Interviewer: The target is a PTS EIIB type-2 domain-containing protein from the Terrabacteria group, possibly just one domain of it: MKIMTVCGFGVGTSLLLKMTVDSILEEEGINGEVEAIDMTSACGNSADLILTSKEIGKEIEGQVSGKLVYISNFMDKEEVKEKILKAIRN

The starting binder is a nanobody: DVQLVESGGGLVQPGGSLRLSCAASGRITRNTLMGWFRQAPGKEREFVVAIDWDGRIEDAVSLEGRFTISRDNAKNTVYLQINSLRPEDTAVYYCASILIDYRSPGSFKIDKTYWGQGTLVTVSS

Computed backbone of the complex, before any changes:
């Protein structure tokens, strides 16, 4: 499966979010590829899941293809994991 | 591929300073961002600071300017100067080489990331 992370932060923070998702996939035994891209590059892209904030999600929802997953706190690994697993089950 | 070797960690007293080094070998291009991250015991890794090929710096807002990155292109080395050290700065500090795919003006995609082994900084009296 393909997961795209879209946040409004710089490269360093975007890398951390990608790593968090990579770690979750490995821990859960899920095969997937994670791409971290910035908000302005998201237009016209597609993925199975798109992890973003509600604020960014409103700006990109008509410009991307995939299931939007809204994260409130990107630094909260347990929130990110719970929402990924819930999204996969549905 | 890129190999990264950090050095310069050690035990320091609060208020002290350290200079960490990261020697890079392998293919470093103009699309390569070099950066420092850290991971304190029991915590997730966090971003500290990064510098691009042109010398532009991206830093974590919460670090109060105590962390300064510099780059020596001739030695293919980046440095992290840490001043006014506090006990909460105790962590393993990691160097990263981040290859960026600049898709169009003002946009980026992270392509590949290489990590060093880490160097431990301990701040205690």
């Amino acid at each position: 499966m393909k997961i795209m992370t879209v946040c409004g932060f710089g490269v360093g923070t975007s890398l951390l979010l990608k790593m968090t998702v990579d770690s979750i996939l490995e821990e859960e035994g899920i095969n997937g590829e994670v791409e971290a891209i910035d908000m302005t590059s998201a237009c016209g892209n597609s993925a199975d899941l798109i992890l973003t904030s509600k604020e960014i999600g409103k700006e990109i929802e008509g410009q991307v293809s995939g299931k939007l997953v809204y994260i409130s706190n990107f630094m909260d690994k347990e929130e990110v994991k719970e929402k990924i697993l819930k999204a996969i089950r549905n | 591929d890129v190999q990264l070797v950090e050095s310069g960690g050690g035990l320091v007293q609060p208020g002290g300073s350290l200079r960490l080094s990261c020697a890079a070998s392998g293919r470093i291009t103009r699309n390569t961002l070099m950066g420092w991250f850290r991971q304190a015991p029991g915590k997730e890794r966090e971003f500290v600071v990064a510098i691009d090929w042109d010398g532009r710096i991206e830093d974590a807002v919460s670090l109060e300017g105590r962390f300064t990155i510099s780059r020596d292109n001739a030695k293919n080395t980046v440095y992290l100067q840490i001043n006014s050290l506090r006990p909460e700065d105790t962590a393993v500090y990691y160097c990263a080489s981040i290859l960026i795919d600049y898709r169009s003006p003002g946009s980026f995609k992270i392509d590949k990331t290489y990590w060093g082994q880490g160097t431990l900084v301990t701040v205690s009296s």

Where do they meet?

Designer: The site takes in the target's Phe9 and Gly10 loop, the helix running on from Val11, the strand from Glu35 to Ile37, and Asp38, Thr40 and Ser41 beyond it. The nanobody covers these with its CDR loops and some framework. Numbering is sequential along each chain, not an antibody scheme. Every structure and binding outcome here is computed rather than measured.

Interviewer: Does E58F, in CDR2, bring stronger predicted binding than the starting design?

Designer: No, predicted binding weakens. The binder's Glu58 hydrogen-bonds to the backbone of target Val11 and Gly12. A phenyl ring cannot do that, which may be why the mutant has no reliable pose. The starting design remains the incumbent, the best so far.

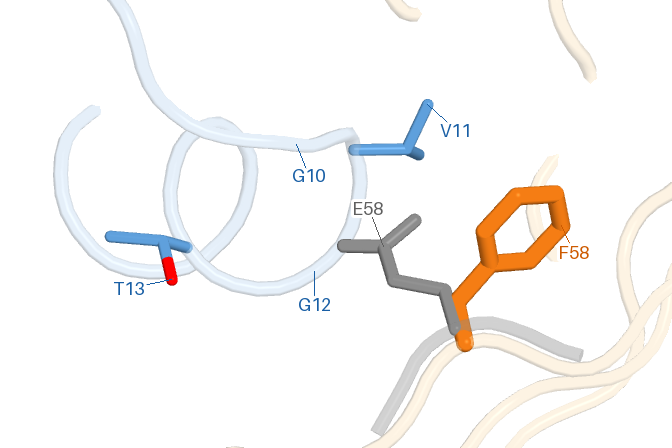
E58F overlaid on the earlier pose, with the old side chain gray, the new one orange, and target Gly10 to Thr13 blue. Only one of the repeated predictions is pictured each time, with dashes for its possible hydrogen bonds; the text goes by what most predictions agree on, which may be fewer bonds.

Interviewer: With F108E, in CDR3, is modelled binding tightened or loosened?

Designer: Greatly loosened, by the look of the prediction. The binder's Phe108 rests against target Val11, Ser14 and Asp38, while its backbone hydrogen-bonds to Asp38 and Ser41. The mutant cannot be placed with confidence. Glutamate probably sacrifices the ring's packing and brings a like charge near Asp38.

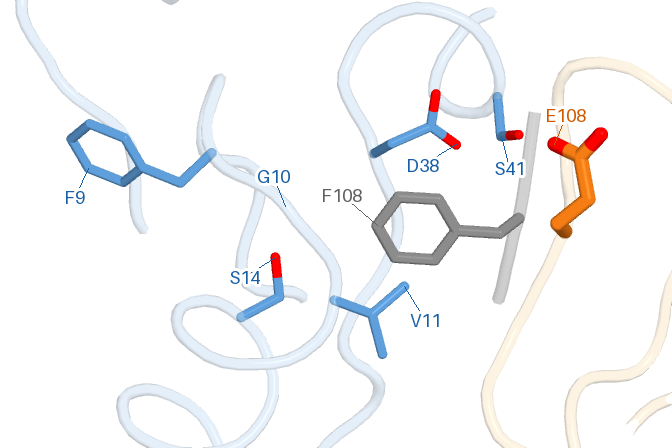
F108E laid onto the earlier pose, near target Val11, Ser14 and Asp38.

Interviewer: True or false: compared with the incumbent, R103Y in CDR3 changes predicted binding very little.

Designer: False; predicted binding improves. The binder's Arg103 only grazes target Ser41, and tyrosine makes no consistent contact with the target, so the contacts don't explain the gain. R103Y is carried forward.

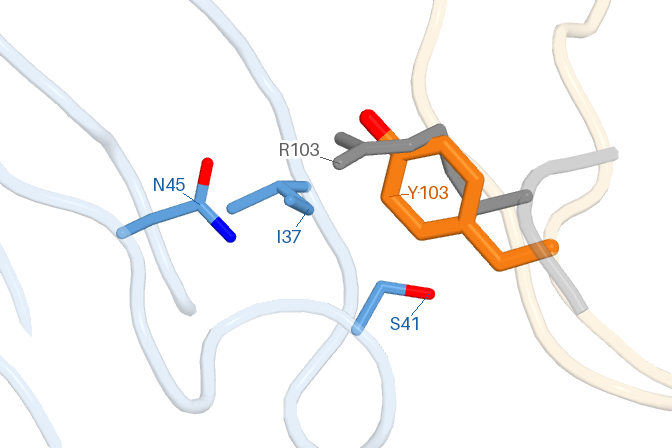
R103Y with target Ile37, Ser41 and Asn45.

Interviewer: Is K109Y, also in CDR3, expected to bind more strongly than this new incumbent?

Designer: No, expected binding weakens sharply. The binder's Lys109 lies along target Glu35 and Ile37 and forms a salt bridge with Glu35. Tyrosine yields no dependable pose, plausibly because a rigid, neutral ring cannot replace that flexible, positively charged reach.

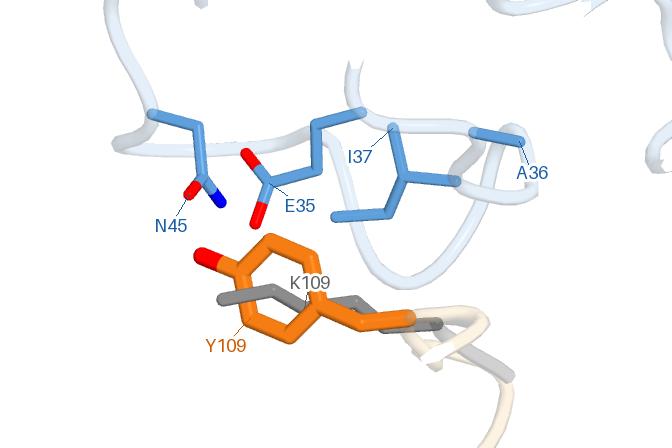
K109Y overlaid on the earlier pose, beside target Glu35 and Ile37.

Interviewer: Does F108W tighten or loosen computed binding?

Designer: It loosens it considerably in the prediction, leaving the pose uncertain. In the incumbent, Phe108 fits among target Gly10, Val11, Ser14 and Asp38. Tryptophan is aromatic too, but its larger ring may not fit that space.

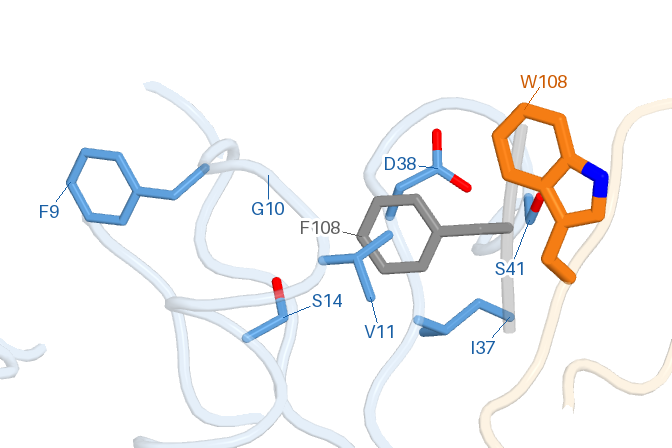
F108W laid onto the earlier pose, among target Gly10, Val11, Ser14 and Asp38.

Interviewer: True or false: S104A, in CDR3, makes little difference to modelled binding.

Designer: False; modelled binding deteriorates badly. The binder's Ser104 has no persistent target contact, yet the alanine mutant lacks a trustworthy pose. The hydroxyl might help shape the loop, though the contacts offer no explanation.

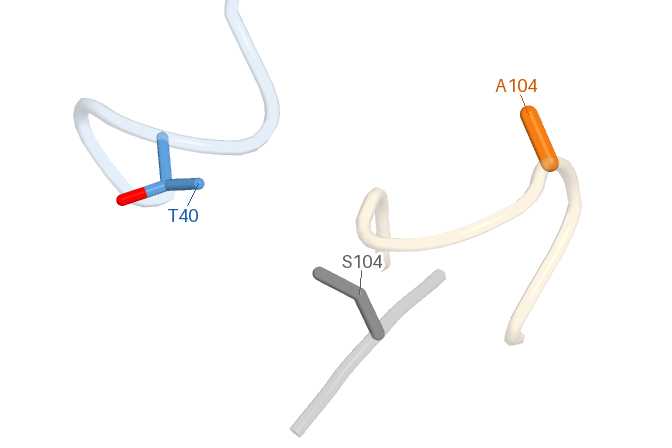
S104A overlaid on the earlier pose, with target Thr40.

Interviewer: Does F108V strengthen predicted binding?

Designer: No, predicted binding is far weaker, and no convincing pose emerges. Valine is hydrophobic, but probably too short to span target Gly10, Val11, Ser14 and Asp38 as the phenyl ring does. Taken with glutamate and tryptophan, it suggests that size and shape matter here as well as greasiness.

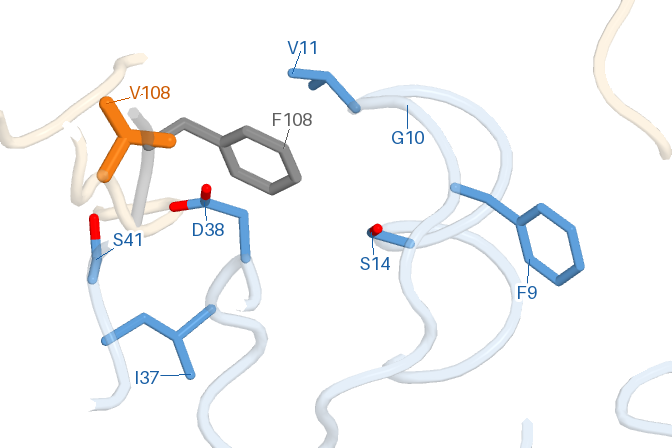
F108V laid onto the earlier pose, near target Gly10, Val11, Ser14 and Asp38.

Interviewer: With L33W, in CDR1, is the modelled grip tighter or looser?

Designer: Tighter, going by the model. Leucine and tryptophan both sit against target Val11, but the surroundings change. Binder Glu58 gains hydrogen bonds to the backbone of target Gly10 and Thr13, and to the Thr13 side chain. Meanwhile binder Phe37 loses contact with target Leu16, and binder Ile110 with target Val11. The bigger ring may seat the helix more favorably against Glu58. L33W joins R103Y in the incumbent.

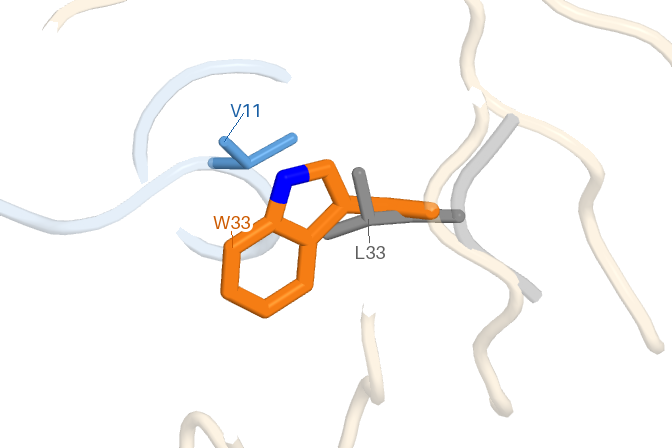
L33W beside target Val11.

Interviewer: True or false: E58T leaves predicted binding much as it is.

Designer: False; predicted binding deteriorates steeply. The binder's Glu58 now hydrogen-bonds along the target backbone from Gly10 to Thr13. The start of a helix exposes backbone NH groups, natural partners for a carboxylate. Threonine, which gives no reliable pose, presumably lacks both the reach and the charge.

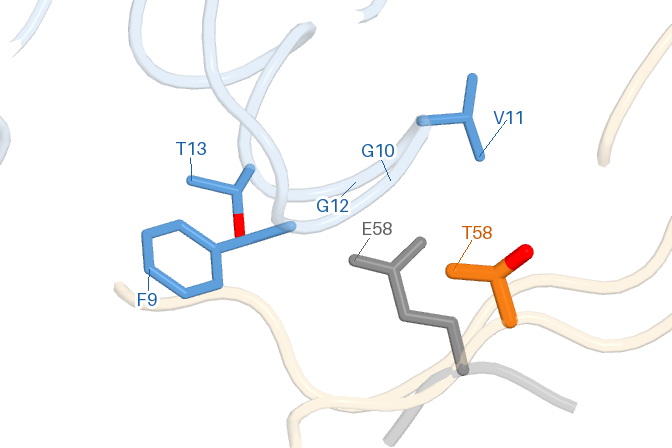
E58T with target Phe9 to Thr13.

Interviewer: Does S107T, in CDR3, bring stronger computed binding than the incumbent?

Designer: Yes, stronger binding is predicted. The binder's Ser107 touches target Thr40 and hydrogen-bonds to Ser41. Threonine gives up that bond but nestles against target Asp38 as well as Thr40, and binder Phe108 gains contact with target Ile37. The added methyl may improve packing enough to outweigh the lost bond. The incumbent becomes L33W+R103Y+S107T.

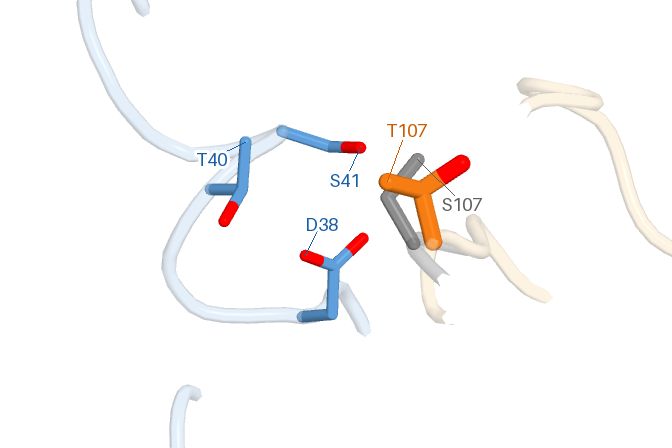
S107T beside target Asp38, Thr40 and Ser41.

Interviewer: On this background, does F108E tighten or loosen predicted binding?

Designer: Again the prediction is much looser, with no settled pose. The binder's Phe108 now contacts target Ile37 alongside Gly10, Val11, Ser14 and Asp38. Burying a carboxylate there, near an aspartate, is likely to be costly.

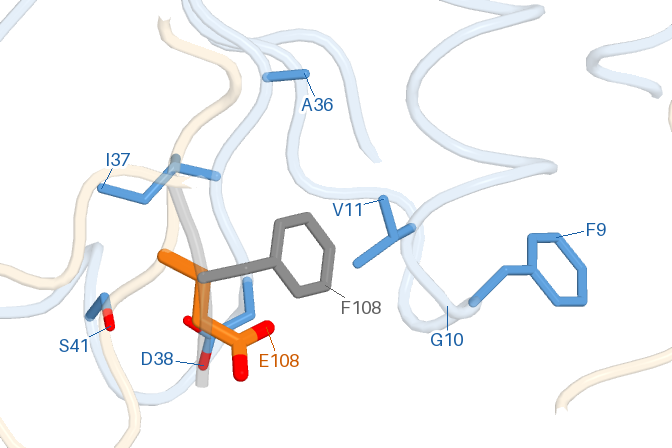
F108E overlaid on the earlier pose, near target Val11, Ile37 and Asp38.

Interviewer: True or false: G106R, in CDR3, hardly alters expected binding.

Designer: False; expected binding falls a long way. The binder's Gly106 just brushes target Asp38, and arginine only skims Asp38 and Thr40, forming no salt bridge. Binder Phe108 loses its contact with target Ile37 and one backbone hydrogen bond to Asp38. Glycine may permit a loop shape that arginine disturbs.

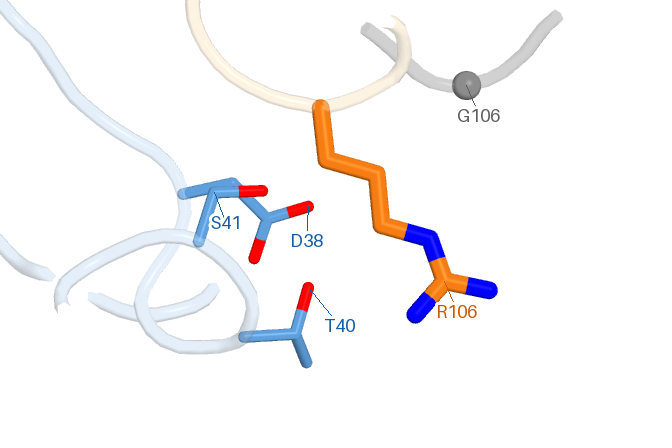
G106R with the old binder laid onto the new pose, near target Asp38, Thr40 and Ser41.

Interviewer: Does T113S, further along CDR3, strengthen modelled binding?

Designer: No, modelled binding weakens. Both side chains touch target Leu15, but in the mutant binder Glu58 loses its hydrogen bonds to target Thr13. Removing the methyl perhaps lets the helix shift, with effects across the interface.

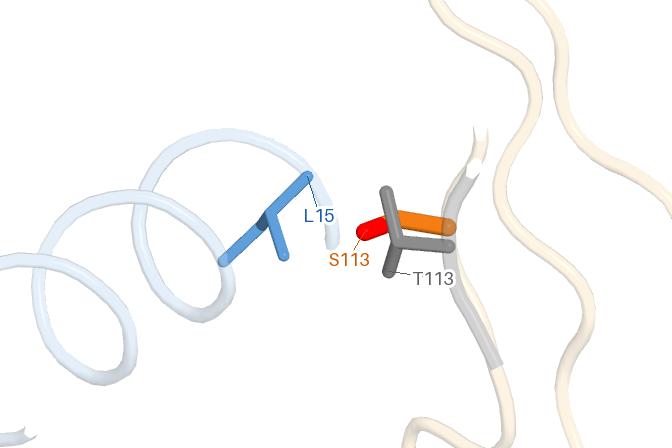
T113S beside target Leu15.

Interviewer: With K109R, is predicted binding tightened or loosened?

Designer: Seemingly neither, in the prediction. Arginine keeps lysine's packing against target Glu35 and Ile37, and the salt bridge to Glu35. Set beside the tyrosine mutant, this suggests that a long, positive side chain is what counts. The incumbent keeps Lys109.

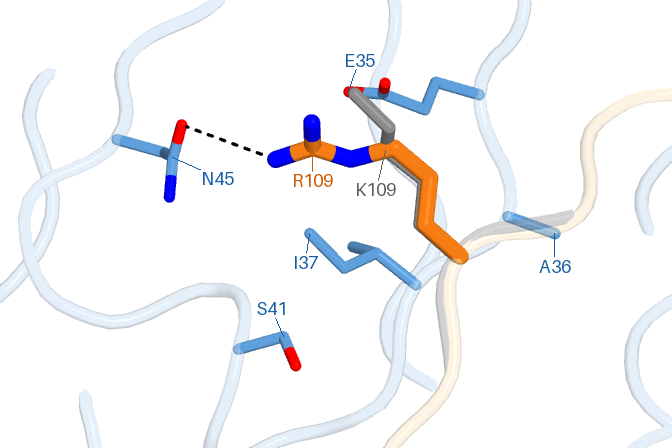
K109R beside target Glu35 and Ile37.

Interviewer: True or false: T107N changes computed binding very little.

Designer: False; computed binding deteriorates greatly. Asparagine meets target Asp38 and Thr40 just as threonine does, so the contacts leave the drop unexplained. Since serine is tolerated and threonine preferred, a compact hydroxyl-bearing residue may suit this spot.

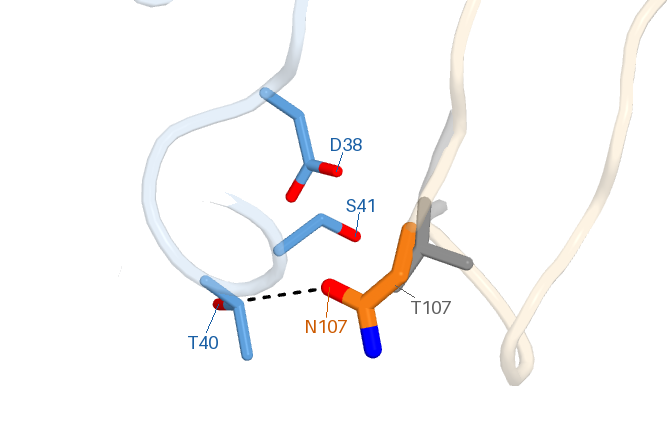
T107N with target Asp38, Thr40 and Ser41.

Interviewer: Is I98T, early in CDR3, predicted to bind more strongly than the incumbent?

Designer: No, it is predicted to bind far more weakly. The binder's Ile98 presses against target Val11 and Leu15, whereas threonine scarcely reaches Val11. Binder Glu58 also loses its bonds to target Thr13. New contacts appear, from binder Trp33 to target Gly12 and binder Arg45 to target Leu16 and Met19, but apparently cannot offset a smaller, polar residue in this hydrophobic patch.

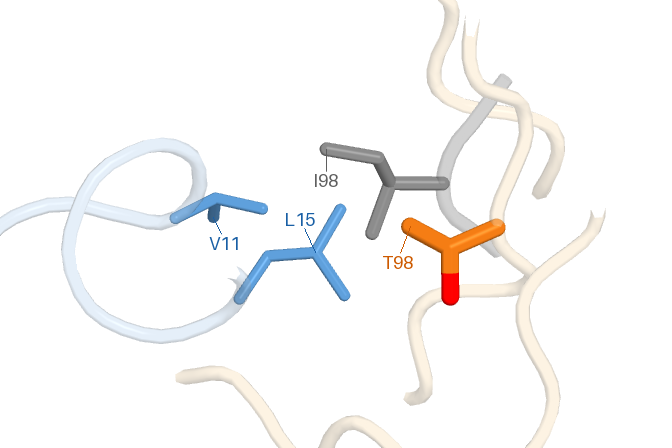
I98T with target Val11 and Leu15.

Interviewer: With E58N, is modelled binding tighter or looser?

Designer: Much looser, the model suggests. Asparagine makes only glancing contact with target Phe9 to Gly12, and glutamate's hydrogen bonds are gone. Binder Ile110 regains target Val11, but binder Phe108 loses target Ile37 and a backbone hydrogen bond to Asp38. A shorter, neutral amide seems a poor substitute for the carboxylate.

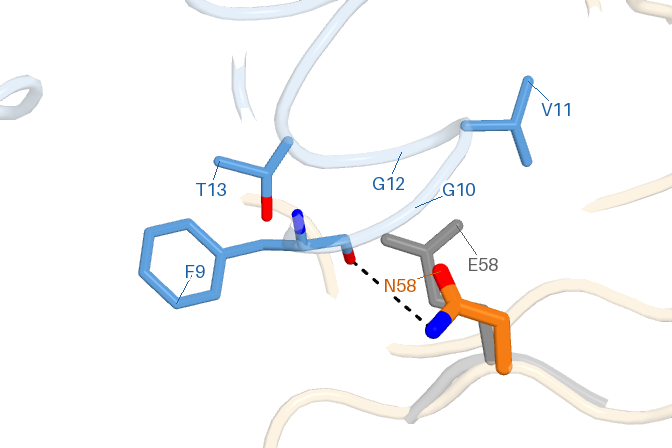
E58N with target Phe9 to Thr13.

Interviewer: True or false: on the present incumbent, E58F has little effect on predicted binding.

Designer: False; predicted binding deteriorates severely, and the pose is uncertain. Phenylalanine cannot supply glutamate's hydrogen bonds to target Gly10 through Thr13. The penalty is larger than in the starting design, perhaps because there is now a fuller network to lose.

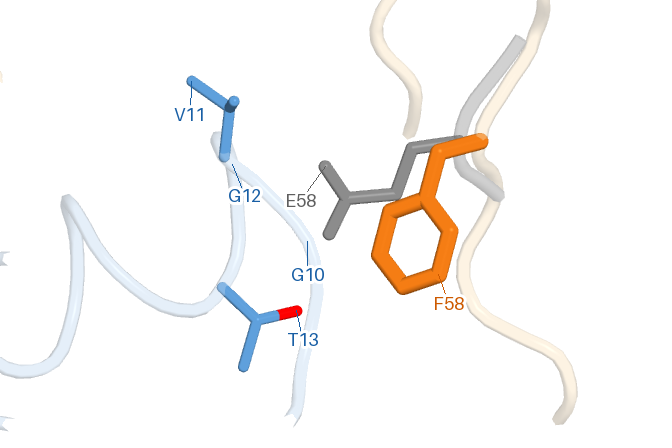
E58F laid onto the earlier pose, near target Gly10 to Thr13.

Interviewer: Which design comes out best overall?

Designer: L33W+R103Y+S107T, with a confidently modelled interface and far better predicted binding than the start. Its sequence is: DVQLVESGGGLVQPGGSLRLSCAASGRITRNTWMGWFRQAPGKEREFVVAIDWDGRIEDAVSLEGRFTISRDNAKNTVYLQINSLRPEDTAVYYCASILIDYYSPGTFKIDKTYWGQGTLVTVSS

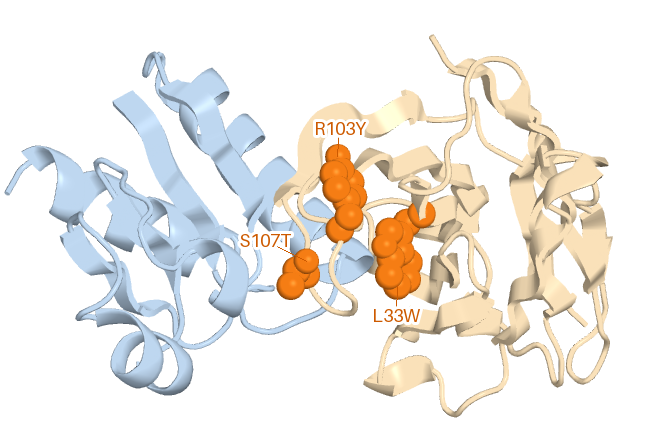
The whole final complex, target pale blue and binder pale orange, with the L33W+R103Y+S107T side chains as orange spheres.

Interviewer: So what does this target want from a binder?

Designer: At the start of the target's helix, the predictions favor glutamate at binder position 58, bonding to the exposed backbone. Along that helix they favor hydrophobic cover: binder Trp33 on target Val11, binder Ile98 on target Val11 and Leu15, and threonine over serine at binder position 113. The binder's Phe37, Phe47, Ile100, Ile110 and Trp115 also line it, though no mutant tests them.

Around the target's strand, they favor the binder's compact Thr107, phenylalanine specifically at 108, and lysine or arginine at 109 facing target Glu35. Tyrosine is preferred to arginine at binder position 103, for unclear reasons.

They argue against neutral replacements for the binder's Glu58, resizing or charging its Phe108, removing the positive charge at 109, and making 98 small and polar. They also favor keeping the binder's Ser104 and Gly106: a loop residue that hardly meets the target is not necessarily free to change.